Scientist: The target is a SAM-dependent methyltransferase from Acetobacteraceae, and this may be only one domain of it: MTLCEPSAGEGALVDALLETPAASIMAVEKNAGRAALLAERYAGNPRVSARRGDWLDPDTARYDRIVMNPPYSSGQWIRNLLVAWERLAPGGRLVALVPNGPGAGPAGLKARAETLIRGAALVEDVPVGAFKAAGTMISTRIVVLDKPDGLA
The starting binder is a 64-residue minibinder: MPFGPLDRQIIFAIFKVIIREILREAEEDGDYDPEDVERDIRAVRKFLDNILDKMEERERRRRR

This is the structural model for those sequences.
């Protein structure tokens, strides 16, 4: 089973995903410096492929699971989410940690993301309002999206 | 869609990212209280138990 993390950053989520029985993890990172650090960090681990690239660029790859904590600025998480939905293999599952609220960006993209999230298998708010030590954390939610086995 | 052991572990992976963010925020504050961090971690654990319960219940309904 193949996993992808579209915005791997410094690898925090990749490290956690390595504790799963997943056969392979594709870690994508747009920033050249962070991507080089990821490649160095996982060079000795054949389960991880670290790729420098813009997740939003066209790609034909498909993944059984996509796990994402995308950048939140300027509505970028919306584009990352929509692309991830397209790159799920049939019967695949996307698990995302995304900000609450509509985000910024074109109204058409926001509407598509809202429609997709309304059909989610699960949407749950992270209880950031109850946090004391991390009281300035951005309000976020977990979203689980299941792609049908067949394409309509 | 089945909710299996891999999916349960993916949820745990997200949980670990949330915990790392709590620790980062507490460290950056510079005046953190370990008791507050432990309380926040407990809140996250309760939250994740709820998510796991919901996904497992959804799987039970699917099998019917």
């Amino acid at each position: 089973m193949t996993l992808c993390e579209p915005s791997a950053g410094e690898g925090a989520l990749v490290d956690a995903l390595l504790e799963t029985p997943a056969a392979s993890i594709m870690a994508v990172e747009k920033n050249a410096g962070r991507a080089a650090l990821l490649a160095e960090r996982y060079a000795g681990n054949p389960r991880v492929s670290a790729r420098r690239g813009d997740w939003l660029d066209p790609d034909t790859a498909r993944y059984d699971r996509i796990v994402m904590n995308p950048p939140y600025s300027s509505g970028q998480w919306i584009r990352n989410l929509l692309v991830a939905w397209e790159r799920l293999a049939p019967g695949g599952r996307l698990v995302a940690l995304v900000p609450n609220g509509p985000g910024a960006g074109p109204a058409g993209l926001k509407a598509r993301a809202e429609t997709l999230i309304r059909g989610a298998a699960l949407v749950e708010d992270v209880p950031v309002g109850a946090f004391k030590a991390a009281g300035t954390m951005i309000s976020t939610r977990i979203v689980v999206l299941d792609k049908p086995d067949g394409l309509a | 869609m089945p909710f299996g052991p891999l999916d349960r572990q993916i949820i745990f992976a997200i949980f670990k990212v949330i915990i790392r963010e709590i620790l980062r925020e507490a460290e950056e504050d510079g005046d953190y209280d370990p008791e507050d961090v432990e309380r926040d971690i407990r809140a996250v654990r309760k939250f994740l138990d709820n998510i796991l319960d919901k996904m497992e219940e959804r799987e039970r309904r699917r099998r019917r």
How does it sit on the target?

Colleague: It lays two helices against the target, with its N-terminal loop alongside. In the loop, binder M1 rests on target G91, G92, R93 and D146. On helix 1, binder D7 forms salt bridges with target R65 and R93, while binder I10, I14 and I18 line a greasy strip that includes target V67, V95 and L97. On helix 2, binder F47 and I51 cover target E124 and I142, and binder R58 pairs with target D146. Everything here, structures and outcomes alike, is a prediction model's reading of the interface, not a bench measurement.

Scientist: If we try M1V and M55L in the binder, what outcome for binding do you anticipate?

Colleague: An improvement, by the prediction. In the loop, V1 stays against target G91, R93 and D146, loses G92, and gains a backbone hydrogen bond to R93. On helix 2, L55 still covers target L122, as M55 does. Both substitutions keep a hydrophobic side chain, which probably suits these spots, though the pair can't be split. The salt bridge from R58 to target D146 drops out, so the gain isn't uniform. This design becomes the template.

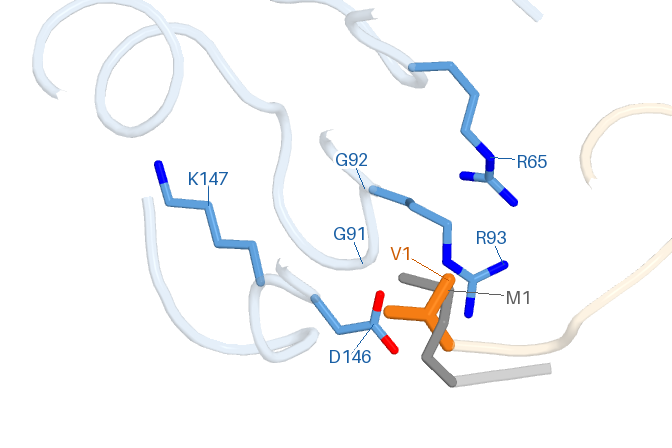
Close-up of M1V, with the old side chain in gray, the new one in orange and target residues including G91, G92, R93 and D146 in blue. Dashes in these pictures mark polar contacts in a single prediction; a bond that most other predictions lack is treated as absent in the text.

Scientist: On that new template, how is the thermodynamic favourability of binding affected by P2R with D40L?

Colleague: It is predicted to go down, and by a lot. P2 in the loop gives a backbone hydrogen bond to target R93; R2 only grazes R65 and R93. At the start of helix 2, the D40 side chain hydrogen-bonds to the backbone of target K132, A133 and A134, whereas L40 just rests on V128. One likely factor is charge: R2 brings a positive group towards two target arginines, and L40 removes a negative one near K132. The template stays.

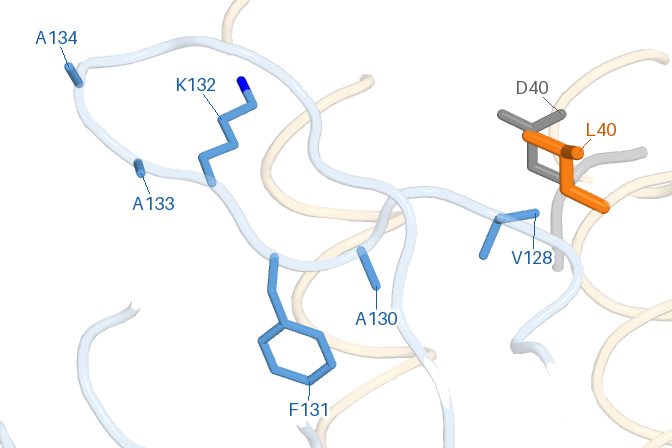
Close-up of D40L, with target residues V128, F131, K132, A133 and A134.

Scientist: Would swapping the template for the D40V, R58F variant improve our hit against the target?

Colleague: No, a large setback is predicted. V40 touches target A130 and F131 but has none of D40's hydrogen bonds. Further along helix 2, R58 lies on target A121, and F58 hardly reaches it. The N-terminal loop also loosens, with V1 leaving R93 and D146 and P2 losing its bond to R93. Valine can't replace aspartate's charge or polarity, which may be part of the cause, but R58F could matter too. The template doesn't change.

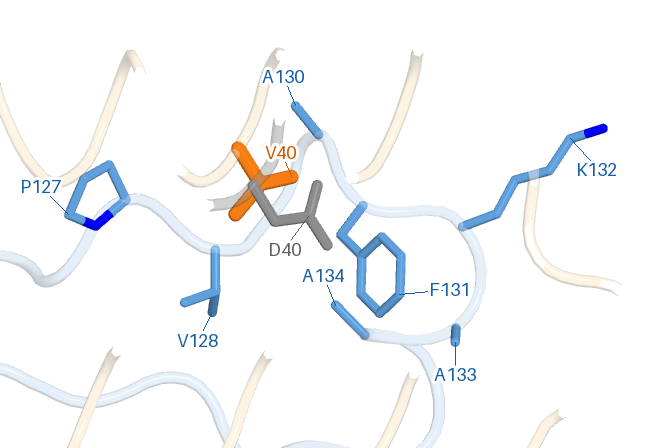
Close-up of D40V, with target residues including A130, F131, K132, A133 and A134.

Scientist: Is the pair P2Y and D40I likely to be harmful to binding?

Colleague: Yes, likely very harmful, according to the model. Y2 merely brushes target R65 and R93, and the backbone bonds from P2 and V1 to R93 both vanish. I40 leans on target V128 and F131, again without D40's hydrogen bonds to the K132–A134 backbone. As with leucine and valine, a greasy side chain offers no charge or polarity here, a plausible but unproven reason. We keep the same template.

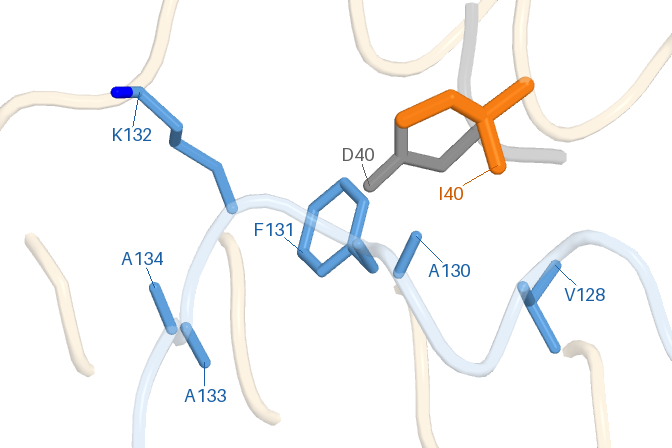
Close-up of D40I, with target residues V128, F131, K132, A133 and A134.

Scientist: Assuming the F47Y, I51L variant were built, would it beat the template at binding the target?

Colleague: Probably not; it is expected to fall far short. F47 on helix 2 sits against target E124, D125, V126, P127 and I142. Y47 hydrogen-bonds to the backbone of E124 and D125 but gives up its contact with I142. L51 holds target L122 and E124, just as I51 does. The tyrosine's added polar group may fit poorly in a partly greasy site, though the paired substitution leaves that open. The template stands.

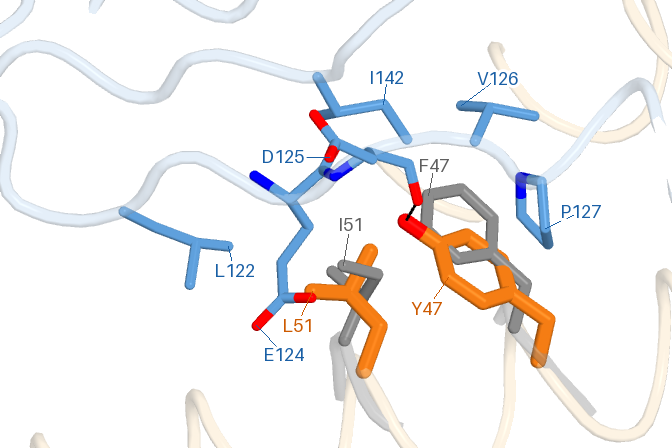
Close-up of F47Y and I51L, with target residues L122, E124, D125, V126, P127 and I142.

Scientist: What outcome for binding do you anticipate from Q9G and E25R, both on helix 1?

Colleague: An improvement is predicted. Q9 rests on target T20, and G9 has almost nothing to reach it with. E25 touches target A134 and M137 and hydrogen-bonds to T136; R25 keeps M137 and hydrogen-bonds to the backbone of G129 instead. Nearby, V17 now meets target F131, E21 meets A130 and I22 meets V128. Arginine's long, polar side chain may help at position 25, but nothing separates its effect from that of Q9G. This design is the new template.

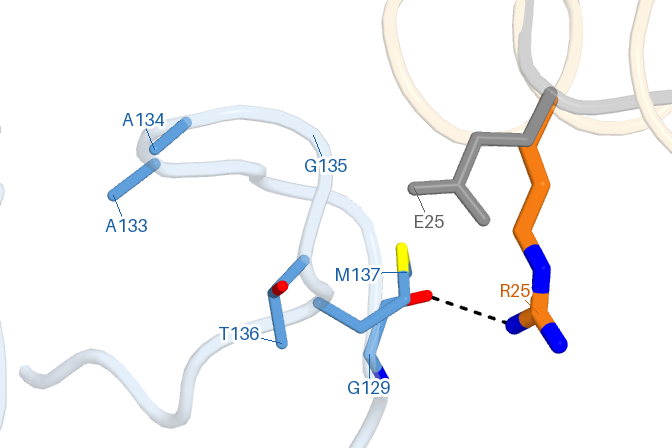
Close-up of E25R, with target residues including G129, A134, T136 and M137.

Scientist: Working from that one, how do I18F and E21P affect the favourability of binding?

Colleague: It is predicted to go down. I18, midway along helix 1, nestles against target L97, V126 and F131. F18 keeps L97 but trades the other two for L13 and N69. E21 touches target A130 and F131, while P21 has no lasting contact. Phenylalanine is probably too bulky to settle where isoleucine does, though E21P may share the blame. The template holds.

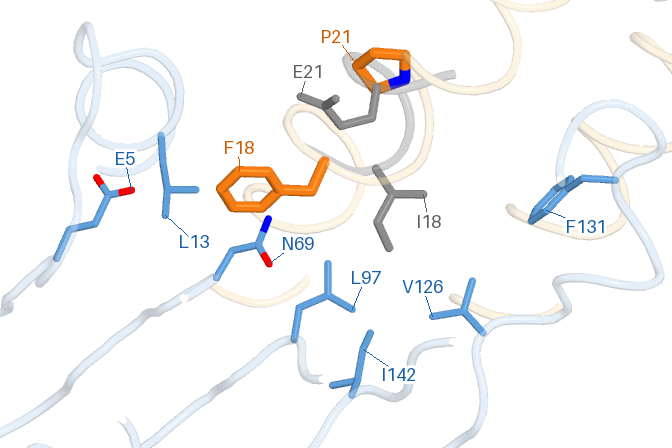
Close-up of I18F and E21P, with target residues including L13, N69, L97, V126 and F131.

Scientist: Would swapping the template for a D7E, A13D variant improve our hit?

Colleague: No, a large setback is predicted. D7 forms salt bridges with target R65 and R93, and A13 lies against target A16 and L17. For E7 and D13 the model finds no placement it trusts, so there are no new contacts to interpret. D7E keeps its charge; A13D puts a charge beside small, greasy residues, which is the likelier problem, though that is only an inference. The template is unchanged.

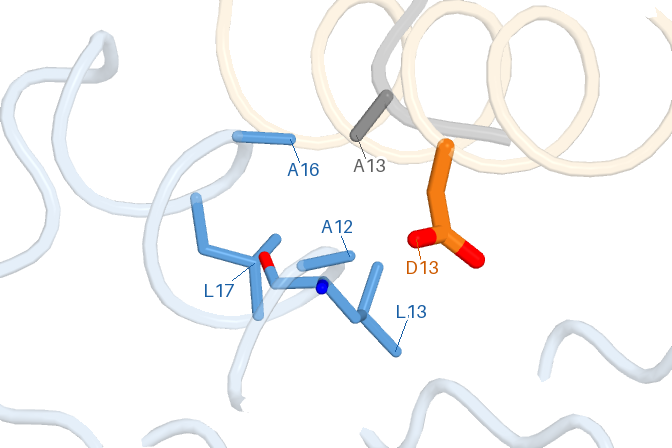
Close-up of A13D, with target residues A12, L13, A16 and L17.

Scientist: Is E21S together with E28Q likely to be harmful to binding?

Colleague: No, likely neutral. S21 loses E21's contact with target A130 and F131. E28, lower on helix 1, only skims target K132, and Q28 has no steady contact at all. Since the prediction hardly moves, neither glutamate seems to carry much of the binding. An even result isn't taken forward, so the template remains.

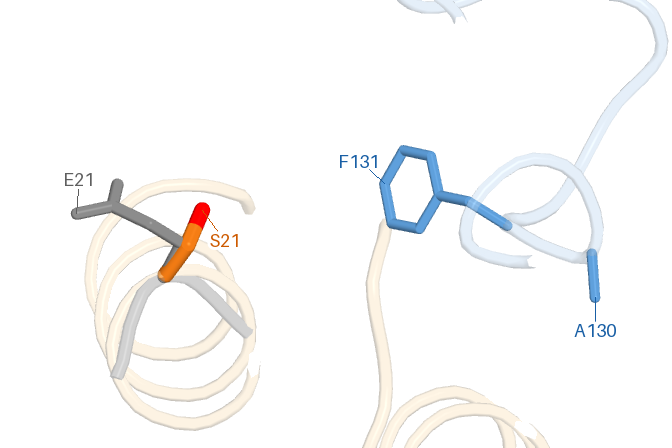
Close-up of E21S, with target residues A130 and F131.

Scientist: If the F3L, D40S variant were built, would it beat the template?

Colleague: Probably not; the model expects it to fall far short. In the loop, L3 grazes target R93 much as F3 does. D40, which lies against target V128 in this template, becomes S40 against F131. V1 lets go of G91 and R93, although E59 gains a salt bridge with R93. Serine is polar but uncharged, so the missing negative charge is a possible cause; the contacts alone don't settle it. The template stays put.

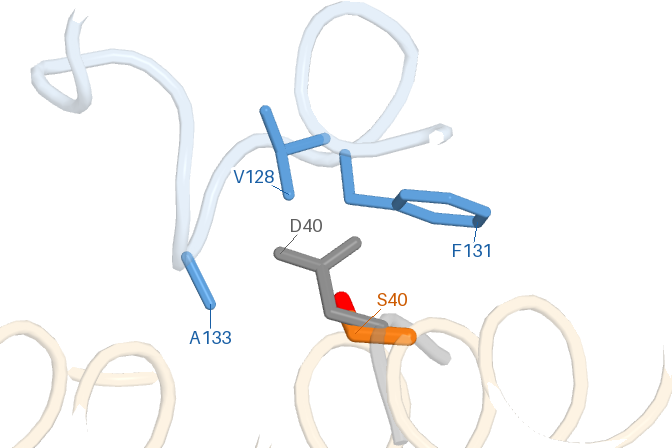
Close-up of D40S, with target residues V128, F131 and A133.

Scientist: What outcome do you anticipate for I14V with R58Y?

Colleague: A decline, by the prediction. I14 on helix 1 covers target V67, L97 and I142, and the smaller V14 loses V67. R58 on helix 2 has a salt bridge with target D146; Y58 has only a hydrogen bond to it, while still touching A121. V1 also leaves R93 and D146, and P2's backbone bond to R93 goes. Losing the positive charge opposite D146 may well count, but the pair hides each share. We stay with the template.

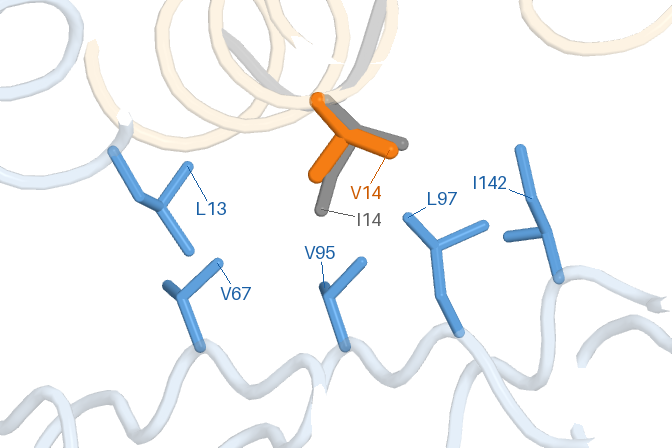
Close-up of I14V, with target residues including V67, L97 and I142.

Scientist: How is favourability affected by F3W and L55V?

Colleague: It is predicted to go down. W3 gains a firmer contact with target R93 than F3 has. On helix 2, though, V55 no longer holds target L122, and R58's salt bridge with D146 disappears. Valine is shorter than leucine, which probably explains the lost reach to L122. Whether that drives the decline is uncertain. The template carries on.

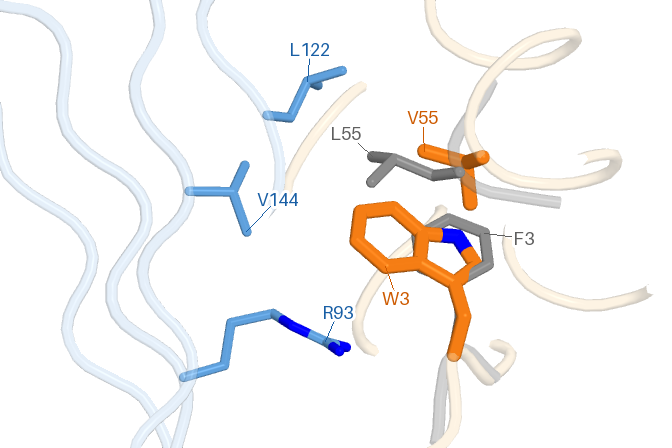
Close-up of F3W and L55V, with target residues R93, L122 and V144.

Scientist: Would a V1E, E21M variant be a better hit than the template?

Colleague: No, it looks like a setback. V1 touches target G91, G92, R93 and D146; E1 keeps only G91 and the backbone hydrogen bond to R93. M21 has no steady contact, and P2 loses its own bond to R93. Glutamate's negative charge may be unwelcome near target D146, though E21M is mixed into the result. The template is kept.

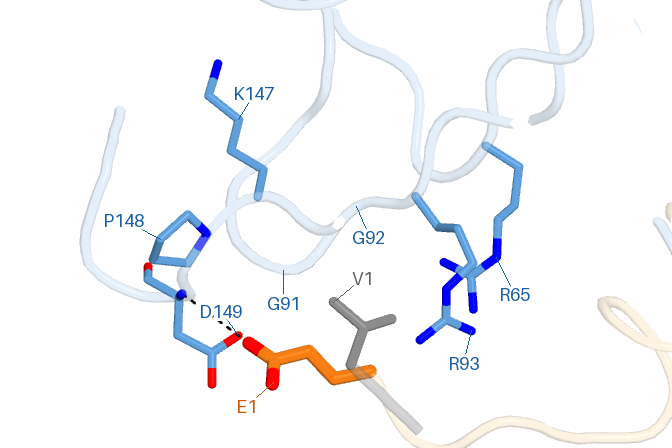
Close-up of V1E, with target residues including G91, G92 and R93.

Scientist: Is F3Y plus R20M likely to be harmful?

Colleague: No, likely neutral. Y3 skims target R93 as F3 does. On helix 1, M20 rests on target A12 just as R20 does. R20 has no salt bridge to the target, so losing its charge probably costs little. With no predicted gain, the template remains as it is.

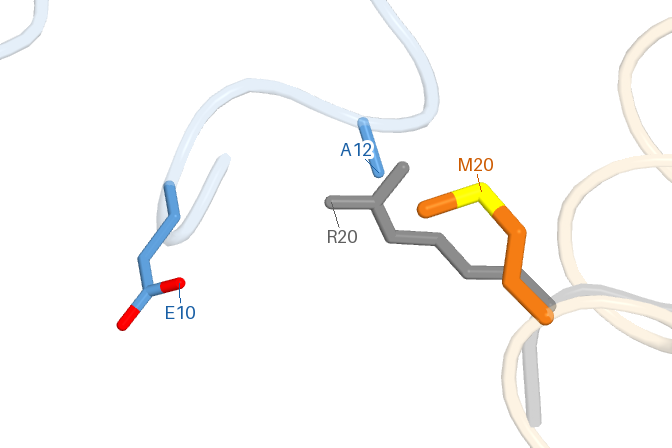
Close-up of R20M, with target residues E10 and A12.

Scientist: Assuming I14D and I22M were built together, would they beat the template?

Colleague: Probably not; they are predicted to fall far short. I14 sits firmly among target V67, L97 and I142, while D14 only glances off L13, V67, V95 and L97. M22 moves from target V128 to A133. A charged side chain in such a greasy setting is a likely reason, although I22M can't be cleared. We hold on to the template.

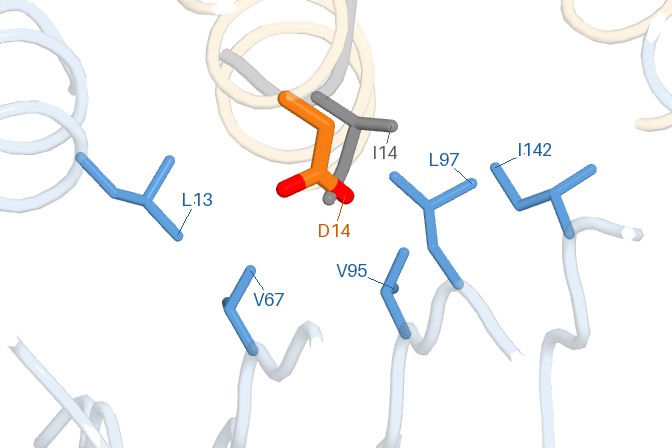
Close-up of I14D, with target residues L13, V67, V95, L97 and I142.

Scientist: What do you anticipate from D7N and F47M?

Colleague: A steep decline, by the prediction. N7 keeps a hydrogen bond to target R65 but loses the salt bridges to R65 and R93. M47 retains target V126 and P127 and gives up E124, D125 and I142. The backbone bonds from V1 and P2 to R93 also go. Asparagine has no charge to offer the two arginines, and methionine has no aromatic ring; either could be responsible. The template is still the same.

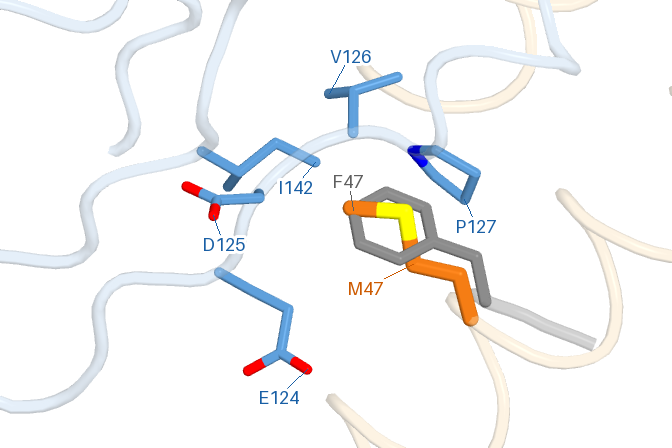
Close-up of F47M, with target residues E124, D125, V126, P127 and I142.

Scientist: How do I14V and I51V, one on each helix, affect favourability?

Colleague: It is predicted to be essentially unaffected. V14 keeps target L97 but loses V67 and I142. V51 keeps L122 and E124 and loses I142, while L55 picks up V144. Both positions stay hydrophobic, which may be why the trimming is tolerated. It also makes I14V a less likely culprit in the earlier pairing with R58Y. The template isn't replaced.

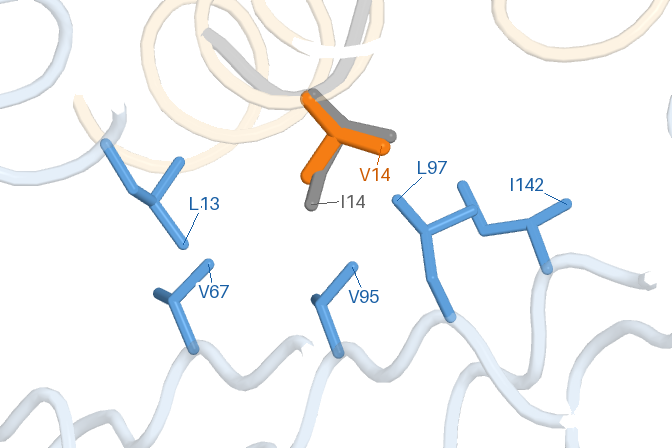
Close-up of I14V, with target residues including V67, L97 and I142.

Scientist: Would swapping the template for the L6V, I18K variant improve our hit?

Colleague: No, a large setback is predicted. V6, near the start of helix 1, keeps target M1, P21 and A22 but loses T20. I18 fits against target L97, V126 and F131, whereas K18 only skims Y72 and L97. Putting a positive charge into that greasy patch is the likelier fault, though L6V is not ruled out. The template is retained.

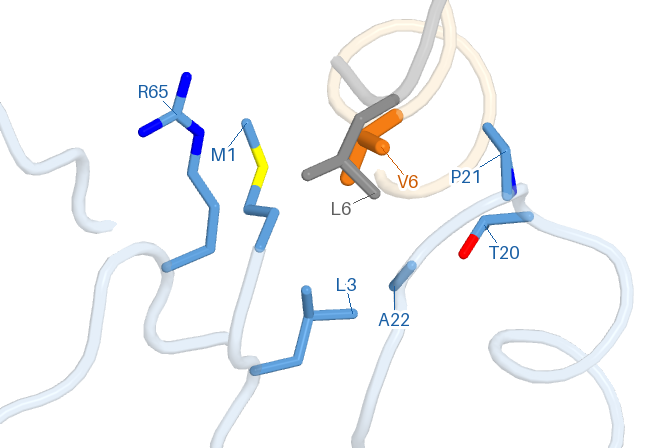
Close-up of L6V, with target residues M1, T20, P21 and A22.

Scientist: So which design is best overall?

Colleague: The current template, which carries M1V, M55L, Q9G and E25R. It is predicted to be far better than the start: VPFGPLDRGIIFAIFKVIIREILRRAEEDGDYDPEDVERDIRAVRKFLDNILDKLEERERRRRR

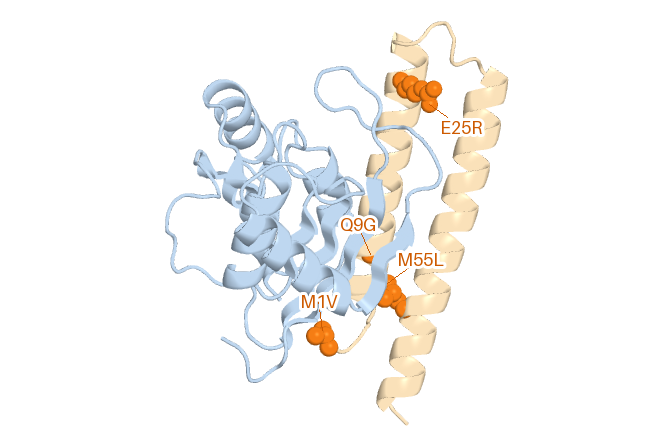
The whole final complex, with the target in pale blue, the binder in pale orange and the side chains that differ from the start as orange spheres.

Scientist: What does this target want from a binder?

Colleague: The predictions favor a greasy helix 1 face. Positions 14 and 18 meet target V67, L97, V126, F131 and I142. Valine seems tolerable at 14, but aspartate there, or lysine or phenylalanine at 18, goes with a decline. A13 is best left small and uncharged.

Charge matters around that strip. Position 7 favors aspartate, facing target R65 and R93, and position 58 favors arginine, facing target D146. Position 40 also favors aspartate: leucine, valine, isoleucine and serine all come with large predicted losses, though always beside another substitution.

On helix 2, position 47 favors phenylalanine over tyrosine or methionine. Position 51 tolerates valine, and position 55 favors a hydrophobic side chain long enough to reach target L122.

In the loop, a small hydrophobic residue at position 1 and proline at position 2 go with the backbone bonds to target R93. Arginine at 25 appears in the best design, but its own contribution is unproven. Positions 20, 21 and 28 look more forgiving, since R20M, E21S and E28Q each appear in a pair predicted to be neutral.

Above all, avoid burying charge in the greasy strip, and avoid stripping it from the positions that face charged target residues.